Designing a minibinder against a replication factor A C-terminal domain-containing protein

The target is a replication factor A C-terminal domain-containing protein from Brassicaceae.

Target sequence: MSSPLSSTLTLSNSEPDHYSLESRRTISRMLTSDEELTCSIYATICALKIEIHWFYIGCTKCFKKVNQYFNPETEESEADKFTCDTCQKIVISTISRYQVHVKTKDETGTTSFLLFDKEVIQLINKLPYELLEQQVQFNRRSELPPEIQTLENRQFVFTIYKPSTTKNFRPTTFKVVKITNGEYVD

Starting binder: GVRVLLIYELDGELVWVVYDIDNENYLILYGDIKLILNEEEFEEYKKAMRTGKAKEFIDYHSQ

In silico complex, binder last:
């Protein structure tokens, strides 16, 4: 893929021209393609998937999910220590990160998208810790934050990464790379 | 306001460790349980966390 700026000199804040109609696919066409690709999909968020927490605990160095440390000598978990498999070490400093799962639809089908910090912050202008502290302040820790709930029924152009598929590997959840304004003219 | 210091999992449920800026105390939130700790009590809680006894501490202080 060429540089995002090499294809357009956009007048838009969101630079929708980087992901022009030539890279655009419907959900059905994306799901039936076997090759690795990055494409843009215009879709509606029709549900927020609450069975997975909207945040995870990440490593402050690499931002990958950490696991709670289990001390083999005492055979007990230590609540304030974590292991980062990517960094190959025990850490005591962590950061909360977004992992917002959404169900989306267009005229051809449905699929799921996974939004991380960059996408969620862009859409709601809040960092994960701000929402966590609000949940404590208003005693709503068991609820999905209202700011995240506002995403339901909204339309966006999602640029997603689809890995290669085979008979034994056909994912239905795709990582969002970029979100742009929900509508733009052909 | 508040400052969330740590979130971790205990027996399949999240524990939230929070500093209450307005009241200058610490909160341990675990399901419906809310412990309010002064600084000395929080130091004891930290020891419990580091030795794998956080559940025992919470159970003891929630009775």
């Amino acid at each position: 893929m060429s540089s995002p700026l090499s294809s357009t000199l956009t007048l838009s804040n969101s630079e929708p021209d980087h992901y022009s109609l030539e890279s655009r696919r419907t959900i059905s066409r994306m799901l039936t393609s076997d090759e690795e690709l990055t494409c843009s999909i215009y879709a509606t968020i029709c549900a927020l998937k609450i069975e997975i927490h909207w945040f995870y605990i990440g490593c402050t160095k690499c931002f990958k999910k950490v696991n709670q440390y289990f001390n083999p000598e005492t055979e007990e978990s230590e609540a304030d220590k974590f292991t980062c498999d990517t960094c190959q070490k025990i850490v005591i400093s962590t950061i909360s990160r977004y992992q917002v799962h959404v169900k989306t639809k267009d005229e051809t089908g449905t699929t799921s998208f996974l939004l991380f910090d960059k996408e969620v912050i862009q859409l709601i202008n809040k960092l994960p810790y701000e929402l966590l502290e609000q949940q404590v302040q208003f005693n709503r820790r068991s609820e999905l934050p209202p700011e995240i709930q506002t995403l339901e029924n909204r339309q966006f152009v999602f640029t997603i990464y689809k890995p290669s598929t085979t008979k034994n590997f056909r994912p239905t959840t795709f990582k969002v790379v970029k979100i742009t304004n929900g509508e733009y003219v052909d | 306001g508040v400052r969330v210091l740590l979130i971790y999992e205990l027996d399949g449920e999240l524990v939230w460790v929070v500093y209450d800026i307005d009241n200058e105390n610490y909160l341990i939130l675990y399901g419906d349980i809310k412990l309010i700790l002064n600084e000395e009590e929080f130091e004891e809680y930290k020891k419990a966390m580091r030795t794998g006894k956080a559940k025992e501490f919470i159970d003891y202080h929630s009775q």

Every structure and binding outcome here is an in silico prediction, not a measurement.

What happens when binder Val18 changes to Tyr and Gly52 to Lys?

Result: Predicted affinity falls sharply, and the starting binder remains the working design. Val18, in the second strand, rests against target Val136, while Gly52, in a loop, only grazes target Glu76 and Ser77. The mutant has no reliable docked position. Tyrosine may be too bulky, or the loop may need glycine's flexibility, but the two effects cannot be separated.

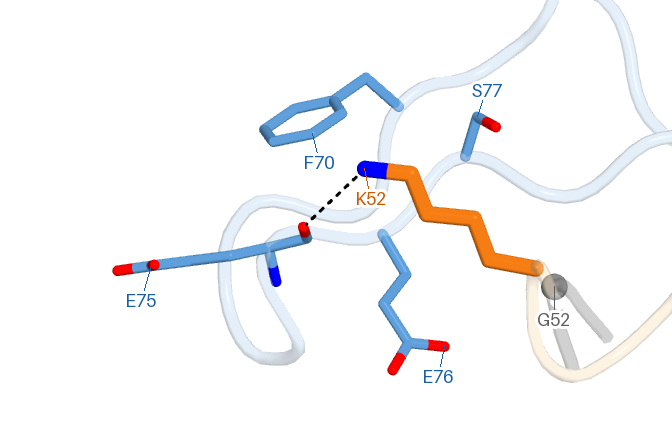
Gly52 to Lys near target Phe70, Glu75, Glu76 and Ser77, with the old side chain gray, the new one orange and target residues blue. Each close-up shows one of several predicted models, with close polar atoms joined by dashes; the description keeps to bonds found in a majority of the models.

How does the binder fare with Arg3 to Ile and Leu6 to Met, both in its first strand?

Result: The mutant underperforms in silico and is set aside. Arg3 forms a salt bridge with target Glu133, which uncharged isoleucine only brushes. Leu6 lies against target Asp80 and Phe82, whereas methionine keeps Asp80 and loses the aromatic ring. Either loss could contribute.

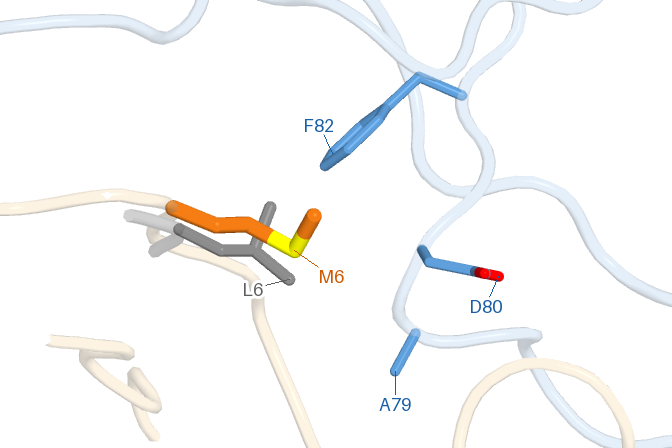
Leu6 to Met beside target Ala79, Asp80 and Phe82.

What about His61 to Tyr, in the binder's second helix?

Result: Predicted affinity rises, and this mutant becomes the working design. Neither side chain makes a lasting contact with the target, and the salt bridge from binder Arg50 to target Asp80 disappears. The contacts do not explain the gain, though it suggests that this bridge is dispensable.

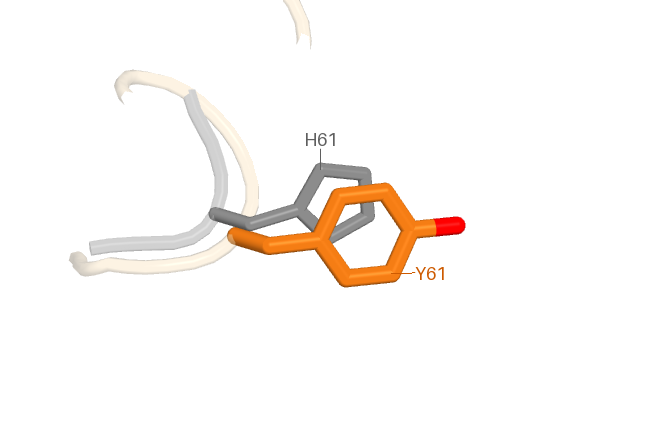
His61 to Tyr, with no target residue close enough to draw.

What does Glu9 to Lys, in the first strand, do to the working design?

Result: Predicted affinity drops steeply, so Glu9 stays. Both residues hydrogen-bond through their backbone to target Gln68. The losses lie elsewhere: binder Leu14 leaves target His53, and binder Trp16 leaves target Phe55, which it touches in the working design. Reversing the charge may shift how the neighboring strand sits on the target.

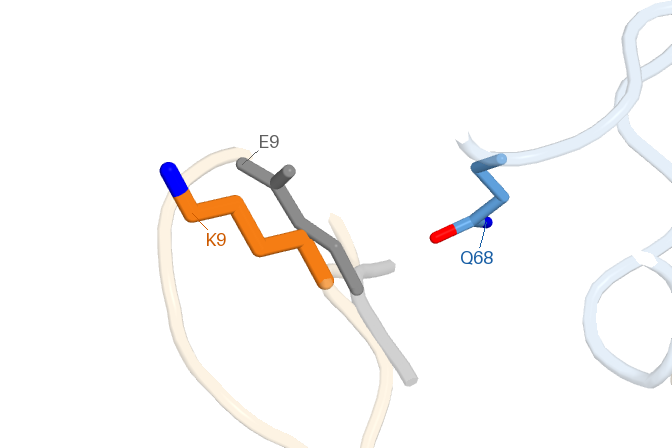
Glu9 to Lys beside target Gln68.

How does Trp16 to Gln, in the second strand, turn out?

Result: This mutant underperforms badly in silico and is dropped. Trp16 spreads across target Phe55, Leu132, Gln135, Val136 and Arg141. With glutamine, the model cannot place the binder with confidence. A smaller, polar side chain probably cannot cover this largely hydrophobic patch as the broad indole ring does.

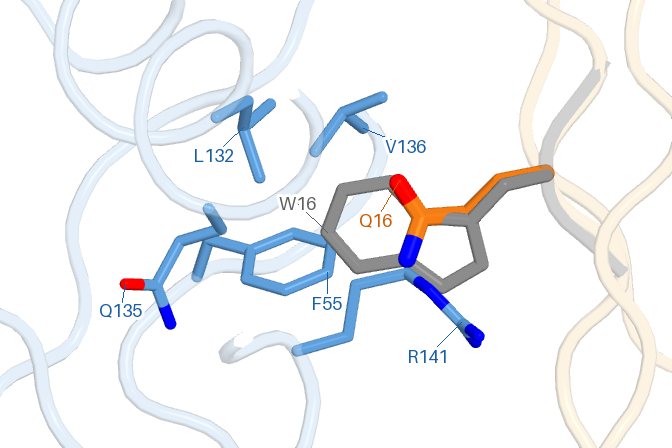
Trp16 to Gln, laid onto the earlier design's pose, with target Phe55, Leu132, Gln135, Val136 and Arg141.

What follows from combining Val2 to Ile, Leu14 to Arg and Met49 to Leu?

Result: There is a large fall in predicted affinity, and none of the three is kept. In the working design, Val2 in the first strand meets target Glu133 and Val136, Leu14 in the second meets His53, and Met49 in the first helix meets Ala79.

The mutant docks differently. Ile2 and Leu49 have no stable partners, while Arg14 hydrogen-bonds to the backbone of target Thr60 and Lys61 and leans on Phe63. These new contacts apparently do not make up for the original arrangement.

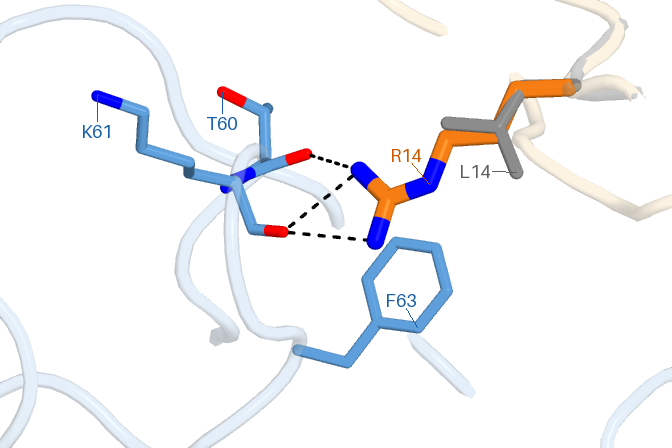
Leu14 to Arg, with the old binder laid onto the new pose, near target Thr60, Lys61 and Phe63.

What if two first-strand neighbors change, Leu6 to Asn and Ile7 to Phe?

Result: Predicted affinity falls, and the working design stands. Asn6 keeps target Phe82 but loses Asp80. Phe7 retains isoleucine's contacts with target Phe55 and Leu132 and also reaches Ile57. Meanwhile, binder Leu14 parts from target His53, and binder Trp16 from target Phe55. The larger ring may displace the second strand, although polar asparagine could also be responsible.

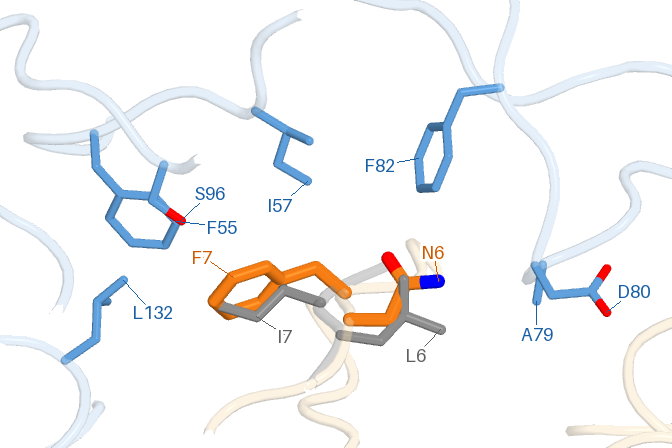
Ile7 to Phe and Leu6 to Asn among target Phe55, Ile57, Ala79, Asp80, Phe82, Ser96 and Leu132.

How does the binder respond to Gly1 to Arg with Leu29 to Val?

Result: It does far worse in silico, so both substitutions are discarded. Gly1, at the chain's tip, hardly reaches target Gln137, while Leu29 in the third strand sits against target Val136 and Arg141. No dependable complex emerges for the mutant. Valine may be too short to fill leucine's place, but the added arginine cannot be ruled out.

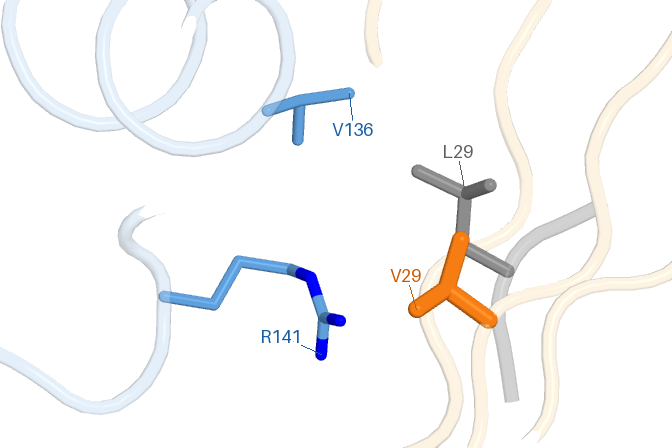
Leu29 to Val beside target Val136 and Arg141.

Where do Val18 to Ile and Tyr30 to Ser lead?

Result: Predicted affinity is much lower, and the working design is unchanged. The mutant's placement on the target is uncertain. Isoleucine adds just one carbon where Val18 meets target Val136, so that space may be tight. Alternatively, Tyr30, which only skims target Arg141 from the third strand, may support the binder's fold in a way serine cannot.

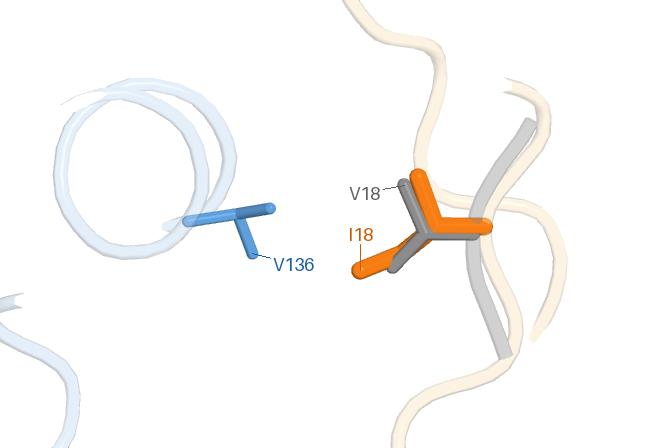
Val18 to Ile beside target Val136.

What is the effect of Ile7 to Val alone?

Result: The mutant underperforms by a wide margin in silico, and Ile7 is retained. Isoleucine bridges target Phe55 and Leu132, but valine touches only Phe55. One carbon fewer seems to leave this hydrophobic site underfilled, so even a conservative substitution can matter greatly.

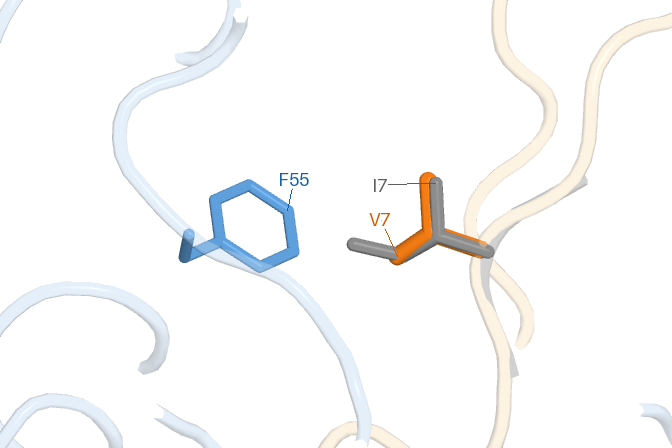
Ile7 to Val, with the old binder laid onto the new pose, beside target Phe55.

And Val18 to Lys on its own?

Result: Predicted affinity plunges, so Val18 stays. The model finds no convincing way to dock the mutant. A long, charged side chain probably suits the nonpolar surface of target Val136 poorly. Together with the tyrosine and isoleucine mutants, this suggests a preference for a compact hydrophobic residue, though only lysine is tested alone.

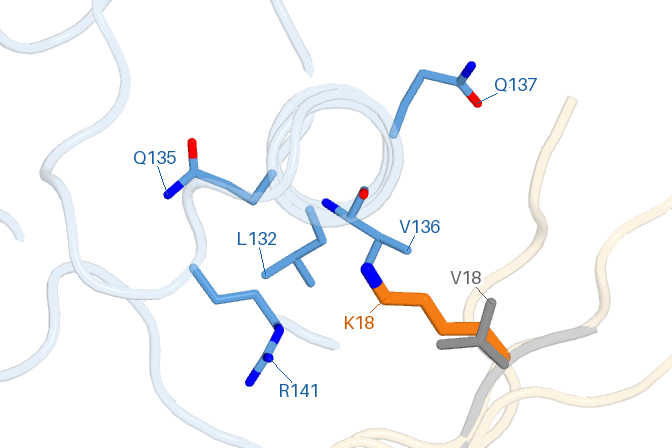
Val18 to Lys, laid onto the earlier design's pose, with target Leu132, Gln135, Val136, Gln137 and Arg141.

What comes of Lys47 to Glu in the first helix and Tyr60 to Lys in the second?

Result: This mutant outperforms the working design in silico and replaces it, carrying Tyr61 along. Neither position engages the target consistently, before or after. The altered charges might help the binder's own fold, but the contacts offer no explanation, and neither substitution can be credited alone.

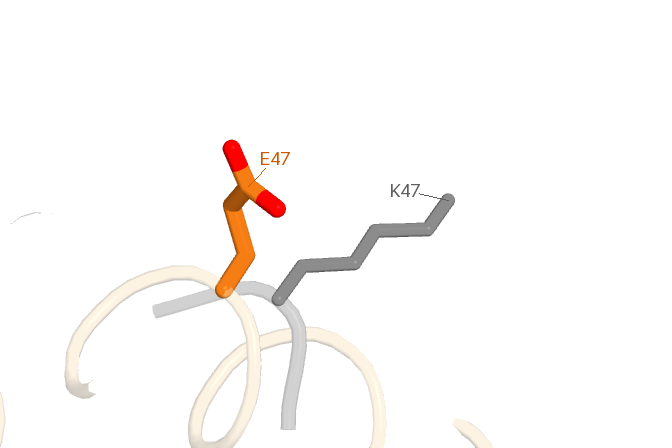
Lys47 to Glu, with no target residue near enough to show.

How do Ile21 to Leu, Phe42 to Tyr and Lys55 to Arg work together?

Result: Predicted affinity rises, and all three join the working design. These conservative substitutions lie in a binder loop, the first helix and the second helix, respectively, and none holds a contact with the target. Binder Trp16 also loses touch with target Gln135. Any benefit is presumably indirect, since the contacts do not account for it.

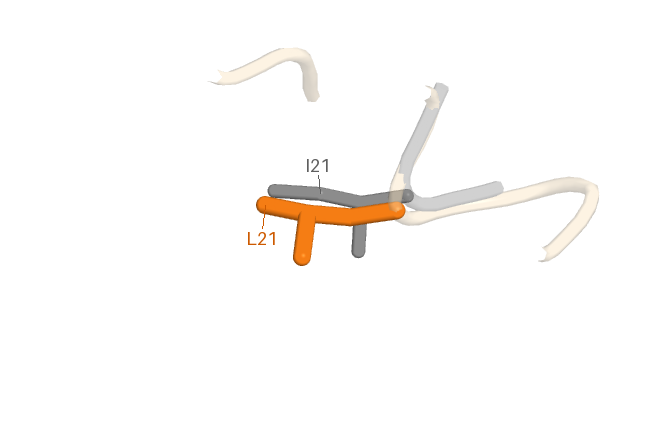
Ile21 to Leu, with no target residue within drawing range.

What happens with Tyr8 to Phe, Trp16 to Tyr and Leu29 to Val?

Result: A steep loss of predicted affinity leaves the working design in place. Tyr8 in the first strand lies against target Gln68 and Ala79, Trp16 covers Phe55, Leu132, Val136 and Arg141, and Leu29 shares Val136 and Arg141. The mutant has no trustworthy binding position. Each substitution trims an interface side chain, and shrinking both residues over the same patch may be especially costly.

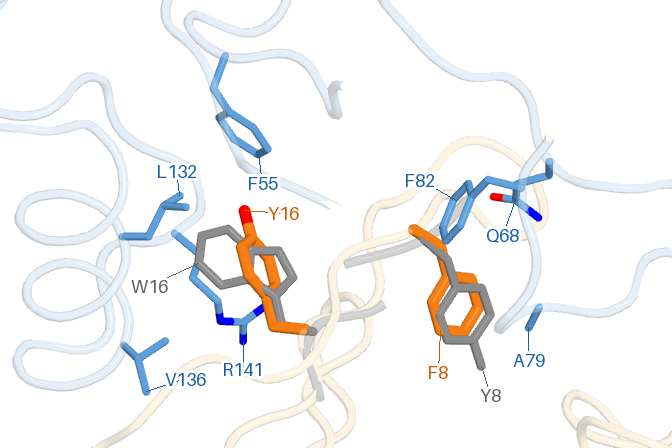
Trp16 to Tyr and Tyr8 to Phe, laid onto the earlier design's pose, with target Phe55, Gln68, Ala79, Phe82, Leu132, Val136 and Arg141.

What about Val4 to Ile, Trp16 to Tyr and Tyr42 to Arg?

Result: The mutant falls far short in silico and is not adopted. In the first strand, Ile4 keeps valine's contact with target Leu132 and adds Glu133 and Val136. Tyr16 holds target Val136 and Arg141 but loses Phe55 and Leu132, and binder Glu9 loses its backbone hydrogen bond to target Gln68. Position 42 stays off the interface. Tyrosine's smaller ring is a plausible cause, though it is never tested alone.

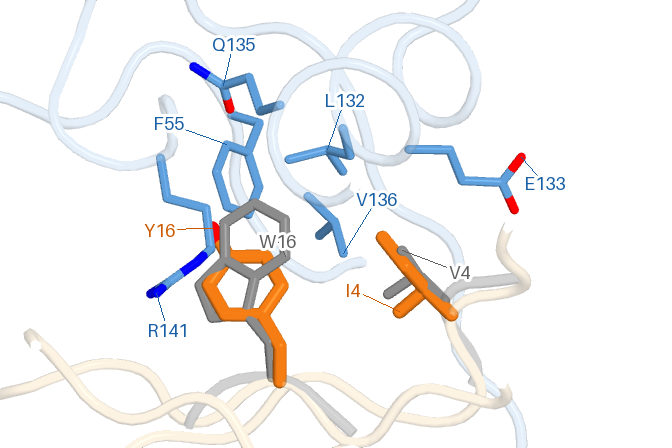
Trp16 to Tyr and Val4 to Ile among target Phe55, Leu132, Glu133, Gln135, Val136 and Arg141.

The best design overall carries Ile21 to Leu, Phe42 to Tyr, Lys47 to Glu, Lys55 to Arg, Tyr60 to Lys and His61 to Tyr. It far outperforms the starting binder in silico, and its interface is modelled with confidence.

Final binder: GVRVLLIYELDGELVWVVYDLDNENYLILYGDIKLILNEEEYEEYKEAMRTGKAREFIDKYSQ

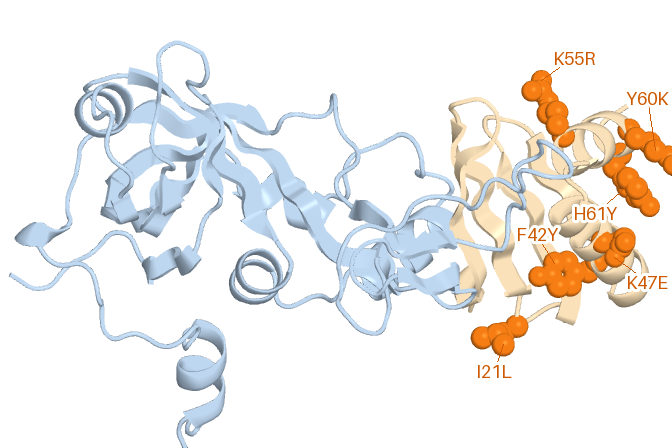
The whole final complex, with the target pale blue, the binder pale orange and the side chains that differ from the start as orange spheres.

So what does this target want? The predictions favor hydrophobic side chains of well-matched size over target Phe55, Ile57, Leu132 and Val136. The clearest cases are the binder's broad Trp16, an Ile7 long enough to reach Leu132, and a compact Val18. Binder Val2, Val4 and Leu29 complete this patch, although their substitutions are tested only in combinations.

Around it, the favored design keeps binder Leu6 on target Asp80 and Phe82, Tyr8 on Gln68 and Ala79, Leu14 on His53, and Met49 on Ala79 and Asp80. The backbones of binder Glu9, Gly31 and Met49 hydrogen-bond to target Gln68, Arg141 and Ala79, respectively. The starting salt bridges from binder Arg3 and Arg50 are absent from the final model.

The predictions argue against shrinking Ile7 or Trp16, putting lysine at binder position 9 or 18, and judging a mutant by its added contacts alone. They favor preserving the contact residues and exploring the binder's helices and loops away from the interface, where every retained substitution lies.